# Reading a nanobody interface on a DUF721 domain, one substitution at a time

Target, a bacterial DUF721 domain-containing protein: MKQLGEIIRATLKELGIEKPIQQYEALVVWPKVAGEKIAAVTEPRHIINGKLFIKVHNAAWRNELIFHRSELIRKMNQQIGRTVVREIILI

Starting binder, a nanobody: QVQLVETGGGLVQTGGSLRLSCKASGRISDILSMGWFRQAPGKERDFVAKIYWVEGLRTYADSVKGRFTISRDNASNMVYLLMNNLKPEDTAVYYCAALKIILLPNGNFTADDYWGQGTQVTVSS

Here is the predicted structure of the unmutated complex.
């Protein structure tokens, strides 16, 4: 199963569909990277060409997150294992 | 698509408890989170609590922390909101909501909202 999954992943990469899988992973890992406090006031919404759109429900946290976007991008890509997120857009 | 059905609403006195249930059915793969929002008369819909499907992380609005507990049953695709020490200001229509990841035609992903029809919770003095 693990060996078959690796073969499937390699095949998807050759067919050029690995990028959609990587973008899917970015949406999934957000709460882990952001942590409990940030995850409580945010929701991942879109990932479009490396732009990760995050809805922020709290005005104070929106202002705070502006200053942390570069660090969050780095942590996101580190968790994914690839450079997938280039920008975080707060909405 | 995803269908969400809420149950468990009703009339309760101040200090009482209720347990809301939400059954998810249909195309439930790729759900990122499920949770509860509420809308009091004349007010906008407010976040109450959510649970992330993969990580299991639970989050709450400050106004309900310590009183409300969100949980899920993996086997039944149920999400529950246990509401303790209820107050008149908790009176609202409570909506179950799911956030599901979908693939757009352009190859990018988005998270779309799905909503139940709501269940009334009324807390009397």
């Amino acid at each position: 199963m693990k060996q078959l999954g690796e073969i499937i992943r390699a095949t998807l990469k050759e067919l050029g569909i690995e990028k959609p899988i990587q973008q899917y992973e970015a949406l999934v890992v957000w709460p882990k990277v952001a942590g409990e406090k940030i995850a409580a006031v945010t929701e991942p919404r879109h990932i479009i060409n490396g732009k990760l759109f995050i809805k922020v429900h709290n005005a104070a946290w929106r202002n705070e997150l502006i200053f942390h976007r570069s660090e969050l991008i780095r942590k996101m890509n580190q968790q994914i294992g690839r450079t997938v997120v280039r920008e975080i857009i707060l909405i | 698509q995803v269908q969400l059905v809420e149950t468990g609403g009703g009339l309760v006195q101040t200090g009482g408890s209720l347990r809301l249930s939400c059954k998810a059915s249909g195309r439930i793969s790729d759900i990122l989170s499920m949770g509860w929002f509420r809308q009091a008369p004349g007010k906008e819909r407010d976040f109450v609590a959510k649970i992330y499907w993969v990580e299991g992380l639970r989050t709450y609005a400050d106004s309900v922390k310590g009183r409300f507990t969100i949980s899920r049953d993996n086997a039944s695709n149920m999400v529950y909101l246990l509401m303790n020490n209820l107050k008149p200001e908790d009176t609202a229509v409570y909506y179950c909501a799911a956030l599901k990841i979908i693939l757009l035609p352009n190859g990018n992903f988005t998270a779309d909202d799905y909503w139940g029809q709501g269940t009334q919770v009324t807390v009397s003095s």

Residue numbers simply count along each chain as shown, so they won't match the usual antibody numbering schemes.

## The site and the starting contacts

The target surface here has two parts: helical residues between Lys19 and Ala40, and a strand from Thr42 to Ile48, with Asn49 in the loop just after it. It mixes nonpolar patches (Leu27, Val28, Pro31, Ile47) with charged residues (Lys19, Lys32, Glu36, Glu43, Arg45).

In the starting model, binder CDR1 places Asp30 on target Tyr24 and Leu32 on Pro44. CDR2 covers the helical side: Tyr52 and Leu57 sit on Pro31, Val54 on Val28, and Thr59 on Ala39 and Ala40. CDR3 runs along the strand, where Thr110 and Ala111 hydrogen-bond with Arg45 and Asp113 forms a salt bridge with it.

Everything below, structures and binding effects alike, comes from computation; nothing has been measured at the bench. Each trial is compared with the best design so far, which I call the baseline.

## CDR3 on the strand, with CDR2 alongside

Trial 1 is Ala111 to Pro. Ala111 packs against target Arg45 and shares a backbone-to-backbone hydrogen bond with it. In silico, the Pro111 variant's affinity declines relative to the baseline, so the starting design stays. The model doesn't settle on a placement for the variant, so its contacts can't be read. A likely reason is that proline lacks the backbone N–H of other residues and fits poorly where the backbone is pairing.

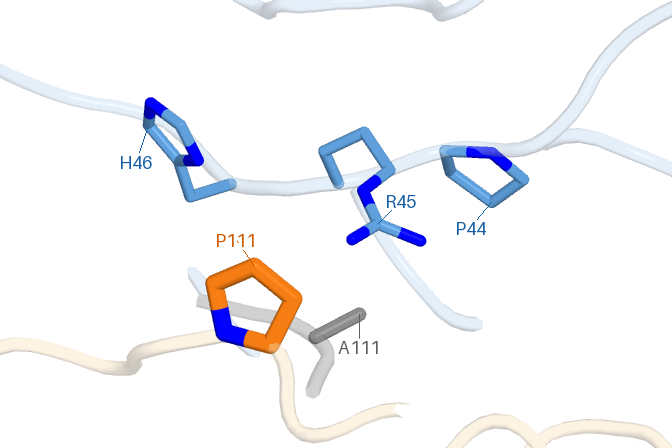
Ala111 to Pro beside target Pro44, Arg45 and His46, with the old side chain gray, the new one orange and the target's residues blue. Each close-up shows one of several predicted models, with close polar atoms joined by dashes; the description keeps to bonds found in a majority of the models.

Trial 2 combines four substitutions: Glu55 to Val, Leu57 to Val, Asn108 to Asp and Phe109 to Leu. Glu55 lies along target Lys32, Leu57 touches Pro31 and Glu36, Asn108 makes only slight contact with the strand, and Phe109 packs on Pro20 and Tyr24. With all four in place, predicted binding improves over the baseline, and this design becomes the new one. Val55 now meets Val28, and Val57 keeps Pro31. Asp108 forms a salt bridge with Lys19, while Leu109 reaches Gln23, Tyr24 and Leu27 and adds backbone hydrogen bonds to His46 and Ile47. The opposite charges of Asp108 and Lys19 probably help, but nothing here separates the four.

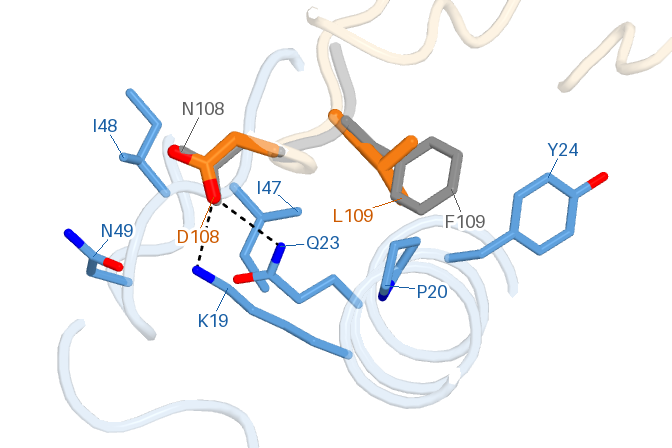
Phe109 to Leu and Asn108 to Asp, drawn with target Lys19, Pro20, Gln23, Tyr24, Ile47, Ile48 and Asn49.

Trial 3 is Thr110 to Val. Thr110 hydrogen-bonds to the backbone of target Arg45 and to His46, and also packs on His46. Upon this change, the complex is predicted to form less readily, and the baseline holds. Val110 still packs on His46, but both hydrogen bonds are gone. Valine is close to threonine in size but has no hydroxyl, so the lost polar contacts are the likely cause.

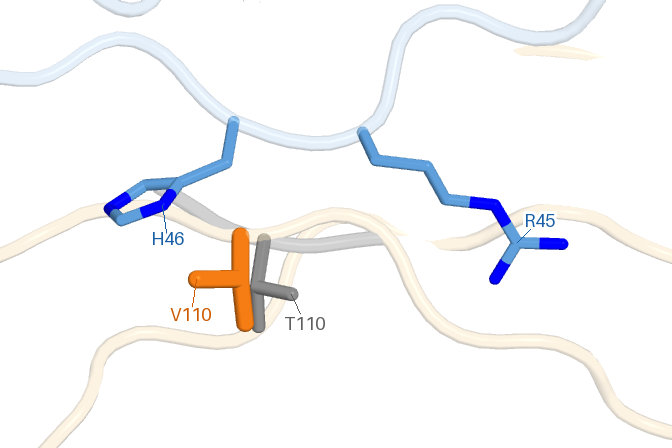
Thr110 to Val next to target Arg45 and His46.

Trial 4 is Leu99 to Val. Leu99 only grazes target Glu43, Pro44 and Arg45. For this variant, predicted binding is far higher, and Val99 joins the baseline. The contacts don't explain it: Val99 has no lasting contact with the target, and hydrogen bonds from Lys50 to the Ala39 backbone and from Thr110 to the Arg45 backbone drop out of the model.

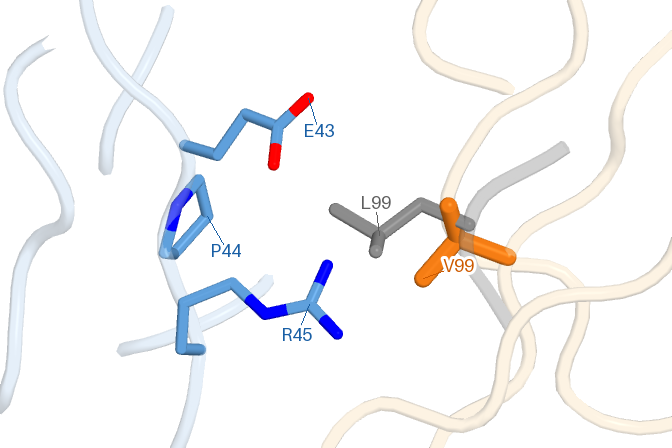
Leu99 to Val near target Glu43, Pro44 and Arg45.

## CDR2, CDR1 and the tip of CDR3

Trial 5 is Tyr52 to Phe, in CDR2. Tyr52 packs on target Pro31 and Pro44. The swap produces much looser predicted binding than the baseline, which is kept. Phe52 stays on Pro31 and trades Pro44 for Ala39. The ring remains and only the hydroxyl is lost, so that group may matter, though the baseline model shows no hydrogen bond from it.

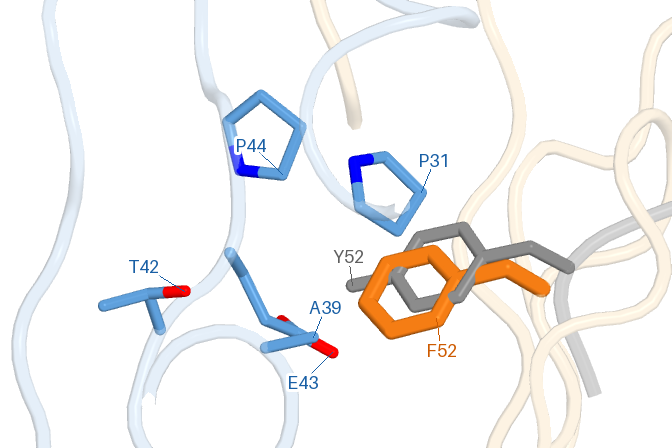
Tyr52 to Phe with target Pro31, Ala39, Thr42, Glu43 and Pro44.

Trial 6 is Ser29 to Thr, in CDR1. Ser29 has no steady contact with the target. If this substitution were made, binding would probably be untouched; the baseline is unchanged. Thr29 makes no steady contact either, which fits a swap between two small, polar residues.

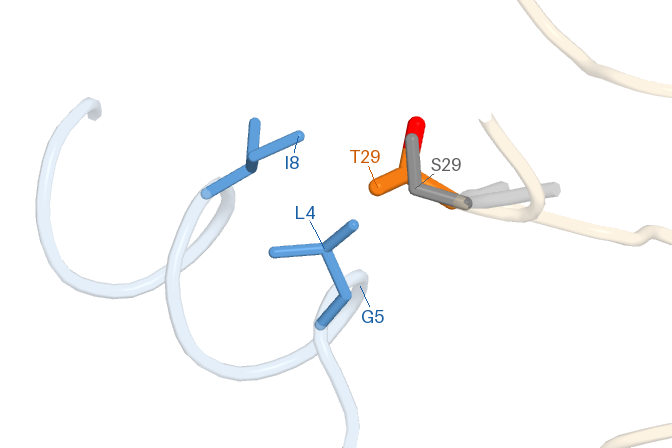
Ser29 to Thr, with target Leu4, Gly5 and Ile8 drawn.

Trial 7 is Leu109 to Gly. Leu109 packs on target Gln23, Tyr24, Leu27 and Ile47 and pairs through its backbone with Ile47. In silico, the Gly109 variant's affinity is on par with the baseline, so Leu109 stays. The side-chain packing disappears, but the backbone hydrogen bond with Ile47 survives. Elsewhere, Asp30 gains a hydrogen bond to Tyr24, and Val55 picks up Pro31 and Lys32. Those gains may offset the lost packing.

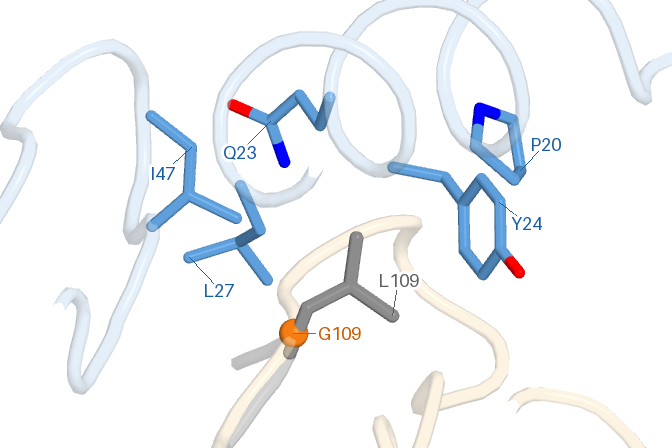
Leu109 to Gly beside target Pro20, Gln23, Tyr24, Leu27 and Ile47.

Trial 8 returns to position 29, this time Ser29 to Phe. As before, the serine touches nothing steadily. With Phe29, predicted binding deteriorates sharply versus the baseline, which remains in place. The new ring only brushes target Tyr24. A large nonpolar side chain that finds so little to pack against is probably a poor fit here, whereas the small threonine was tolerated.

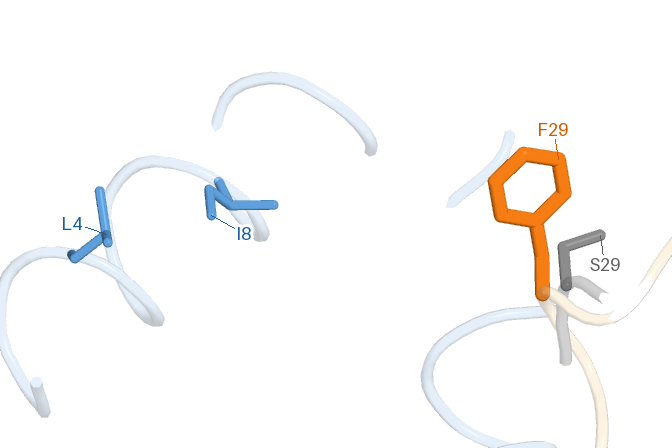
Ser29 to Phe, with target Leu4 and Ile8 drawn.

Trial 9 is Leu109 to Ile, starting from the same leucine contacts as in trial 7. Upon this change, the complex is predicted to form about as readily, and the baseline stands. Ile109 packs on target Pro20, Gln23, Tyr24 and Leu27 and keeps the backbone bond with Ile47. The two side chains are equally nonpolar and the same size, so a near tie is unsurprising.

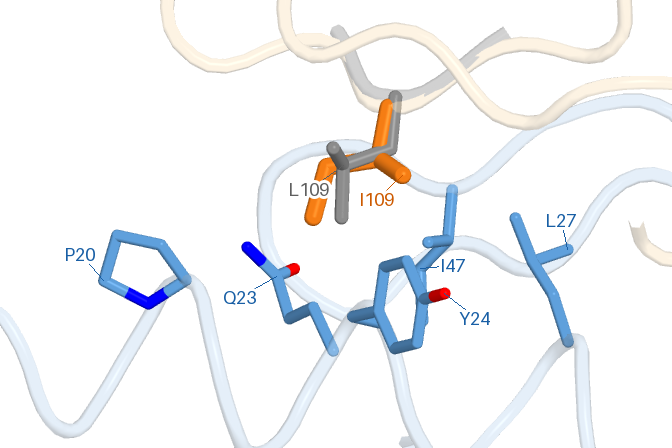
Leu109 to Ile among target Pro20, Gln23, Tyr24, Leu27 and Ile47.

## Back along the CDR3 strand

Trial 10 is Ala111 to Val. Ala111 still packs on target Arg45 and pairs with its backbone. For Val111, predicted binding is far higher, and it is carried forward. Both Arg45 contacts persist. Asp30 now hydrogen-bonds to and packs on Tyr24, and Thr110 regains its bond to the Arg45 backbone. Valine probably adds nonpolar bulk while, unlike proline, leaving the backbone free to pair.

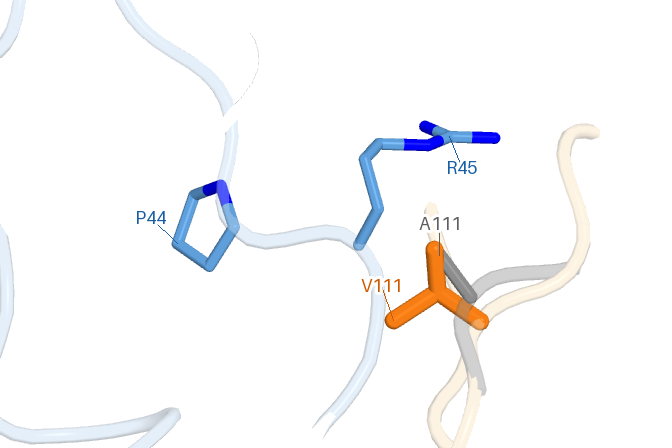
Ala111 to Val against target Pro44 and Arg45.

Trial 11 makes four substitutions: Asp30 to Glu, Val55 to Ile, Arg58 to His and Asp108 to Leu. Asp30 bonds to target Tyr24, Val55 packs on Val28, and Arg58 barely reaches Glu36. Asp108 holds a salt bridge with Lys19, hydrogen bonds to Gln23 and the Asn49 backbone, and packing on Ile48. Together the changes produce much looser predicted binding than the baseline, which is retained. Glu30 loses Tyr24, Leu108 keeps only faint contacts, and Leu109 loses its backbone bond with Ile47. Swapping a charged residue for a nonpolar one beside Lys19 is a plausible problem, but the four can't be told apart.

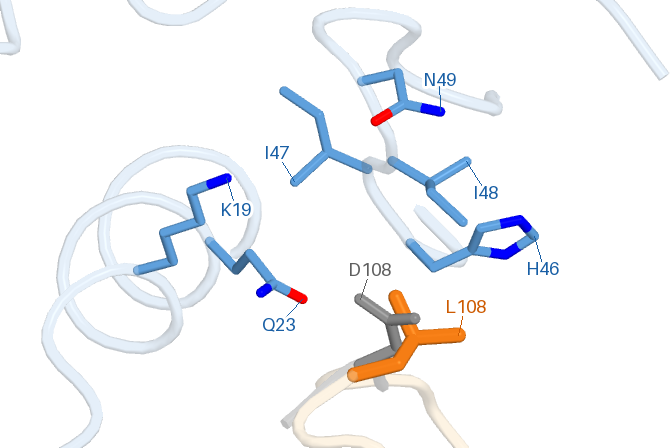
Asp108 to Leu with target Lys19, Gln23, His46, Ile47, Ile48 and Asn49.

Trial 12 also makes four: Val57 to Thr, Ile101 to Lys, Gly107 to Arg and Leu109 to Val. Val57 sits on target Pro31, Ile101 on Tyr24 and Leu27, and Gly107 makes a backbone hydrogen bond to Gln23; Leu109 has its usual contacts. If these were made, binding would probably be badly compromised, so none is kept. Thr57 and Val109 preserve their predecessors' contacts, and Arg107 even adds some with Gly16 and Pro20. Lys101 keeps Tyr24 but loses Leu27. A charge in that nonpolar spot may hurt, though the trial doesn't isolate it.

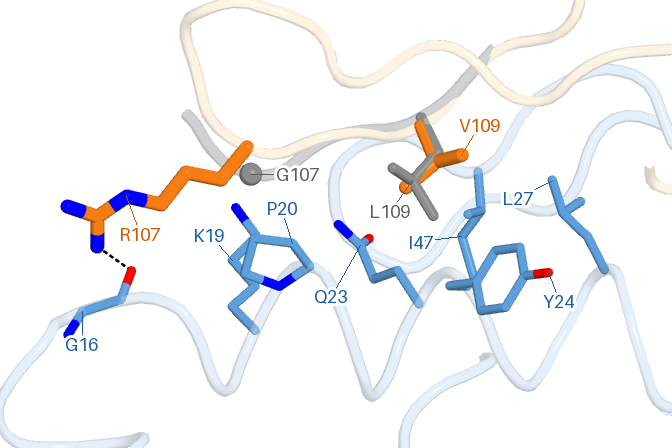
Leu109 to Val and Gly107 to Arg around target Gly16, Lys19, Pro20, Gln23, Tyr24, Leu27 and Ile47.

Trial 13 combines Tyr52 to Phe, Leu103 to Ala, Leu109 to Ile and Thr110 to Asn. Tyr52 packs on target Pro31 and Leu103 on Pro20; Leu109 and Thr110 hold the strand as before. In silico, this variant's affinity declines steeply relative to the baseline, which stays. Phe52 keeps Pro31, but Ala103 reaches nothing and Asn110 packs on His46 without Thr110's hydrogen bonds. The Asp108–Lys19 salt bridge goes too. Lost polar contacts are a reasonable suspect, with no single change to blame.

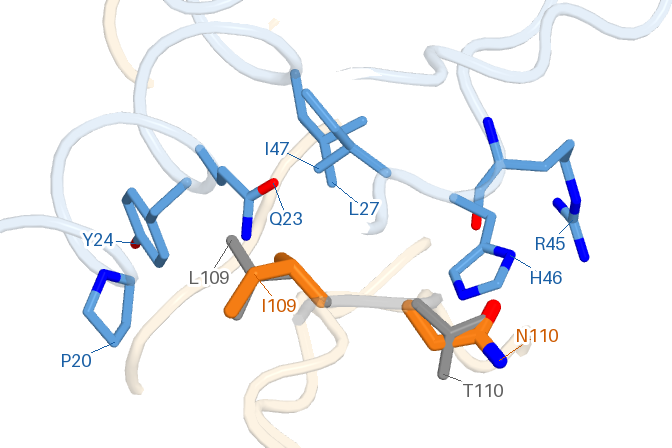
Leu109 to Ile and Thr110 to Asn near target Pro20, Gln23, Tyr24, Leu27, Arg45, His46 and Ile47.

## The CDR1 contact and the wider surface

Trial 14 is Leu32 to Glu. Leu32 packs on target Val28. With Glu32, predicted binding deteriorates greatly versus the baseline, and leucine remains. Glu32 only skims Leu27 and Pro44, and Asp30 loses Tyr24. A negative charge is likely unwelcome in this nonpolar patch.

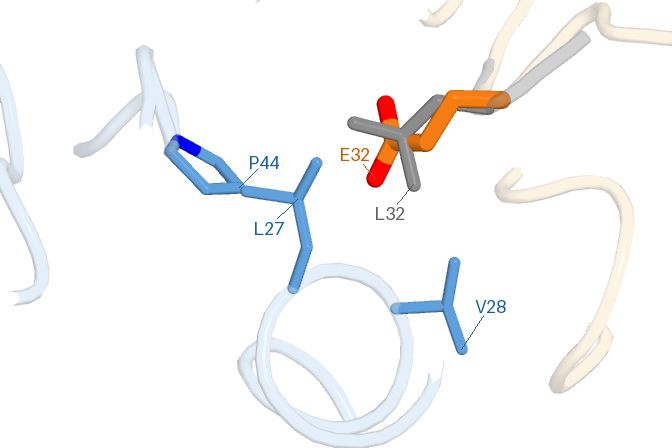
Leu32 to Glu beside target Leu27, Val28 and Pro44.

Trial 15 joins Asp30 to Gly, Ile101 to Met, Asp108 to Gln and Leu109 to Glu. The old residues cover target Tyr24, Leu27, Lys19 and Ile47, among others. Upon these changes, the complex is predicted to form far less readily, and the baseline is kept. No dependable placement emerges, so there are no new contacts to interpret. Removing two aspartates' charges and adding one at 109 alters much at once.

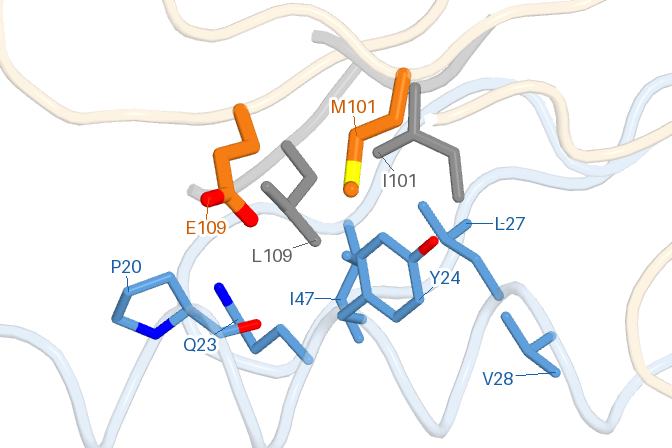
Leu109 to Glu and Ile101 to Met, laid onto the earlier design's pose, with target Pro20, Gln23, Tyr24, Leu27, Val28 and Ile47.

Trial 16 joins Leu32 to Tyr, Asn106 to Ile, Gly107 to Leu and Leu109 to Arg. Leu32 packs on target Val28, Asn106 and Gly107 make backbone hydrogen bonds to Lys19 and Gln23, and Leu109 packs as before. For this combination, predicted binding is far lower; the baseline doesn't move. Again the model leaves the binder's position unresolved. Arg109 would put a charge where a nonpolar side chain packs, one possible cause among four.

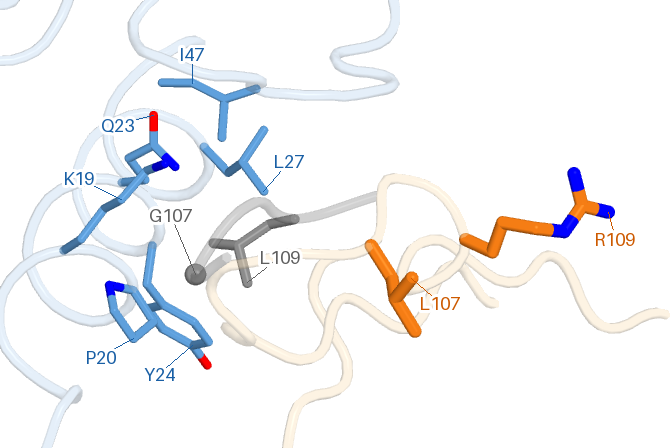
Leu109 to Arg and Gly107 to Leu, laid onto the earlier design's pose, with target Lys19, Pro20, Gln23, Tyr24, Leu27 and Ile47.

Trial 17 joins Thr59 to Lys, Ile101 to Asn, Asn106 to Thr and Val111 to Pro. Thr59 lies on target Ala39 and Ala40, Ile101 on Tyr24 and Leu27, Asn106 bonds to Lys19, and Val111 pairs with Arg45. The set produces much looser predicted binding than the baseline, which survives. The variant's pose is too uncertain to read. Proline at 111 may again disturb the backbone pairing, but its share is unknown.

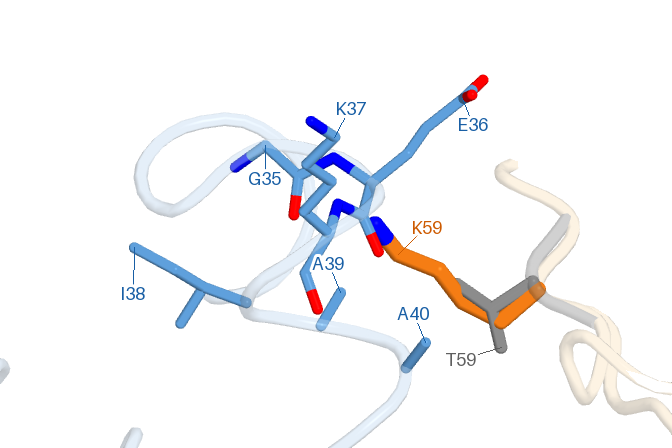
Thr59 to Lys, laid onto the earlier design's pose, with target Gly35, Glu36, Lys37, Ile38, Ala39 and Ala40.

Trial 18 is Thr59 to Leu, from the same threonine contacts. If it were made, binding would probably be untouched, so threonine stays. Leu59 keeps Ala39 and Ala40 and adds Glu36, while binder Lys65 gains a salt bridge with Glu36. The extra contacts bring no clear predicted benefit.

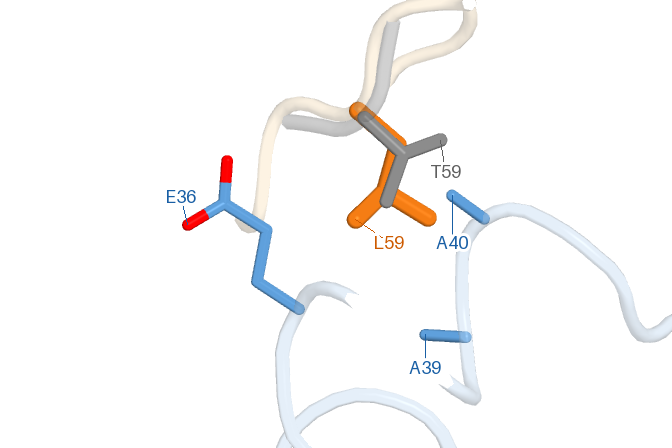
Thr59 to Leu on target Glu36, Ala39 and Ala40.

The overall best is therefore the design from trial 10, predicted to bind far better than the start. It carries Val55, Val57, Val99, Asp108, Leu109 and Val111.

Final binder: QVQLVETGGGLVQTGGSLRLSCKASGRISDILSMGWFRQAPGKERDFVAKIYWVVGVRTYADSVKGRFTISRDNASNMVYLLMNNLKPEDTAVYYCAAVKIILLPNGDLTVDDYWGQGTQVTVSS

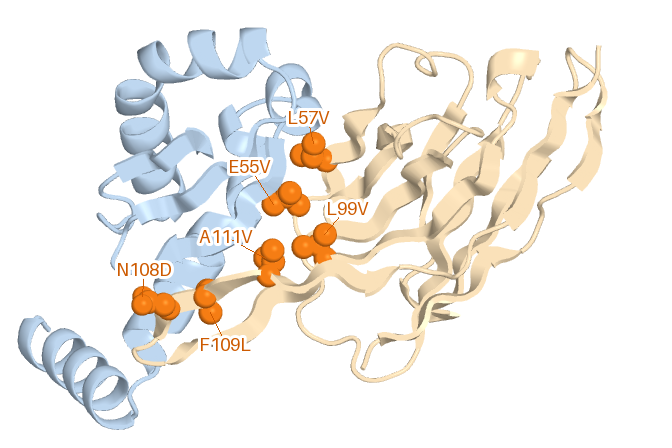
The whole final complex, with the target pale blue, the binder pale orange and the side chains that differ from the start shown as orange spheres.

## What this target wants from a binder

The predictions favor a CDR3 that pairs with the target strand. At 111, use valine and avoid proline. At 110, keep threonine, whose hydrogen bonds to Arg45 and His46 valine can't replace. Position 109 is forgiving: leucine, isoleucine and glycine come out level, and all keep the backbone bond with Ile47. Glutamate and arginine there appear only in failed combinations, so caution is sensible but unproven.

Near Lys19, an acidic residue at 108 looks attractive, though Asp108 arrived with three other changes and its replacements were also tested in groups. The same doubt covers Val55 and Val57, and keeping Ile101 on Tyr24 and Leu27.

Around the helical side, keep Tyr52 rather than phenylalanine and a nonpolar Leu32 rather than glutamate. Position 59 accepts threonine or leucine. At 29, stay small and polar, and avoid phenylalanine. Asp30 on Tyr24 is worth preserving, but no trial tests it alone. Finally, Val99 is strongly favored over leucine for reasons the contacts don't show, a reminder that touching the target more isn't the same as being predicted to bind better.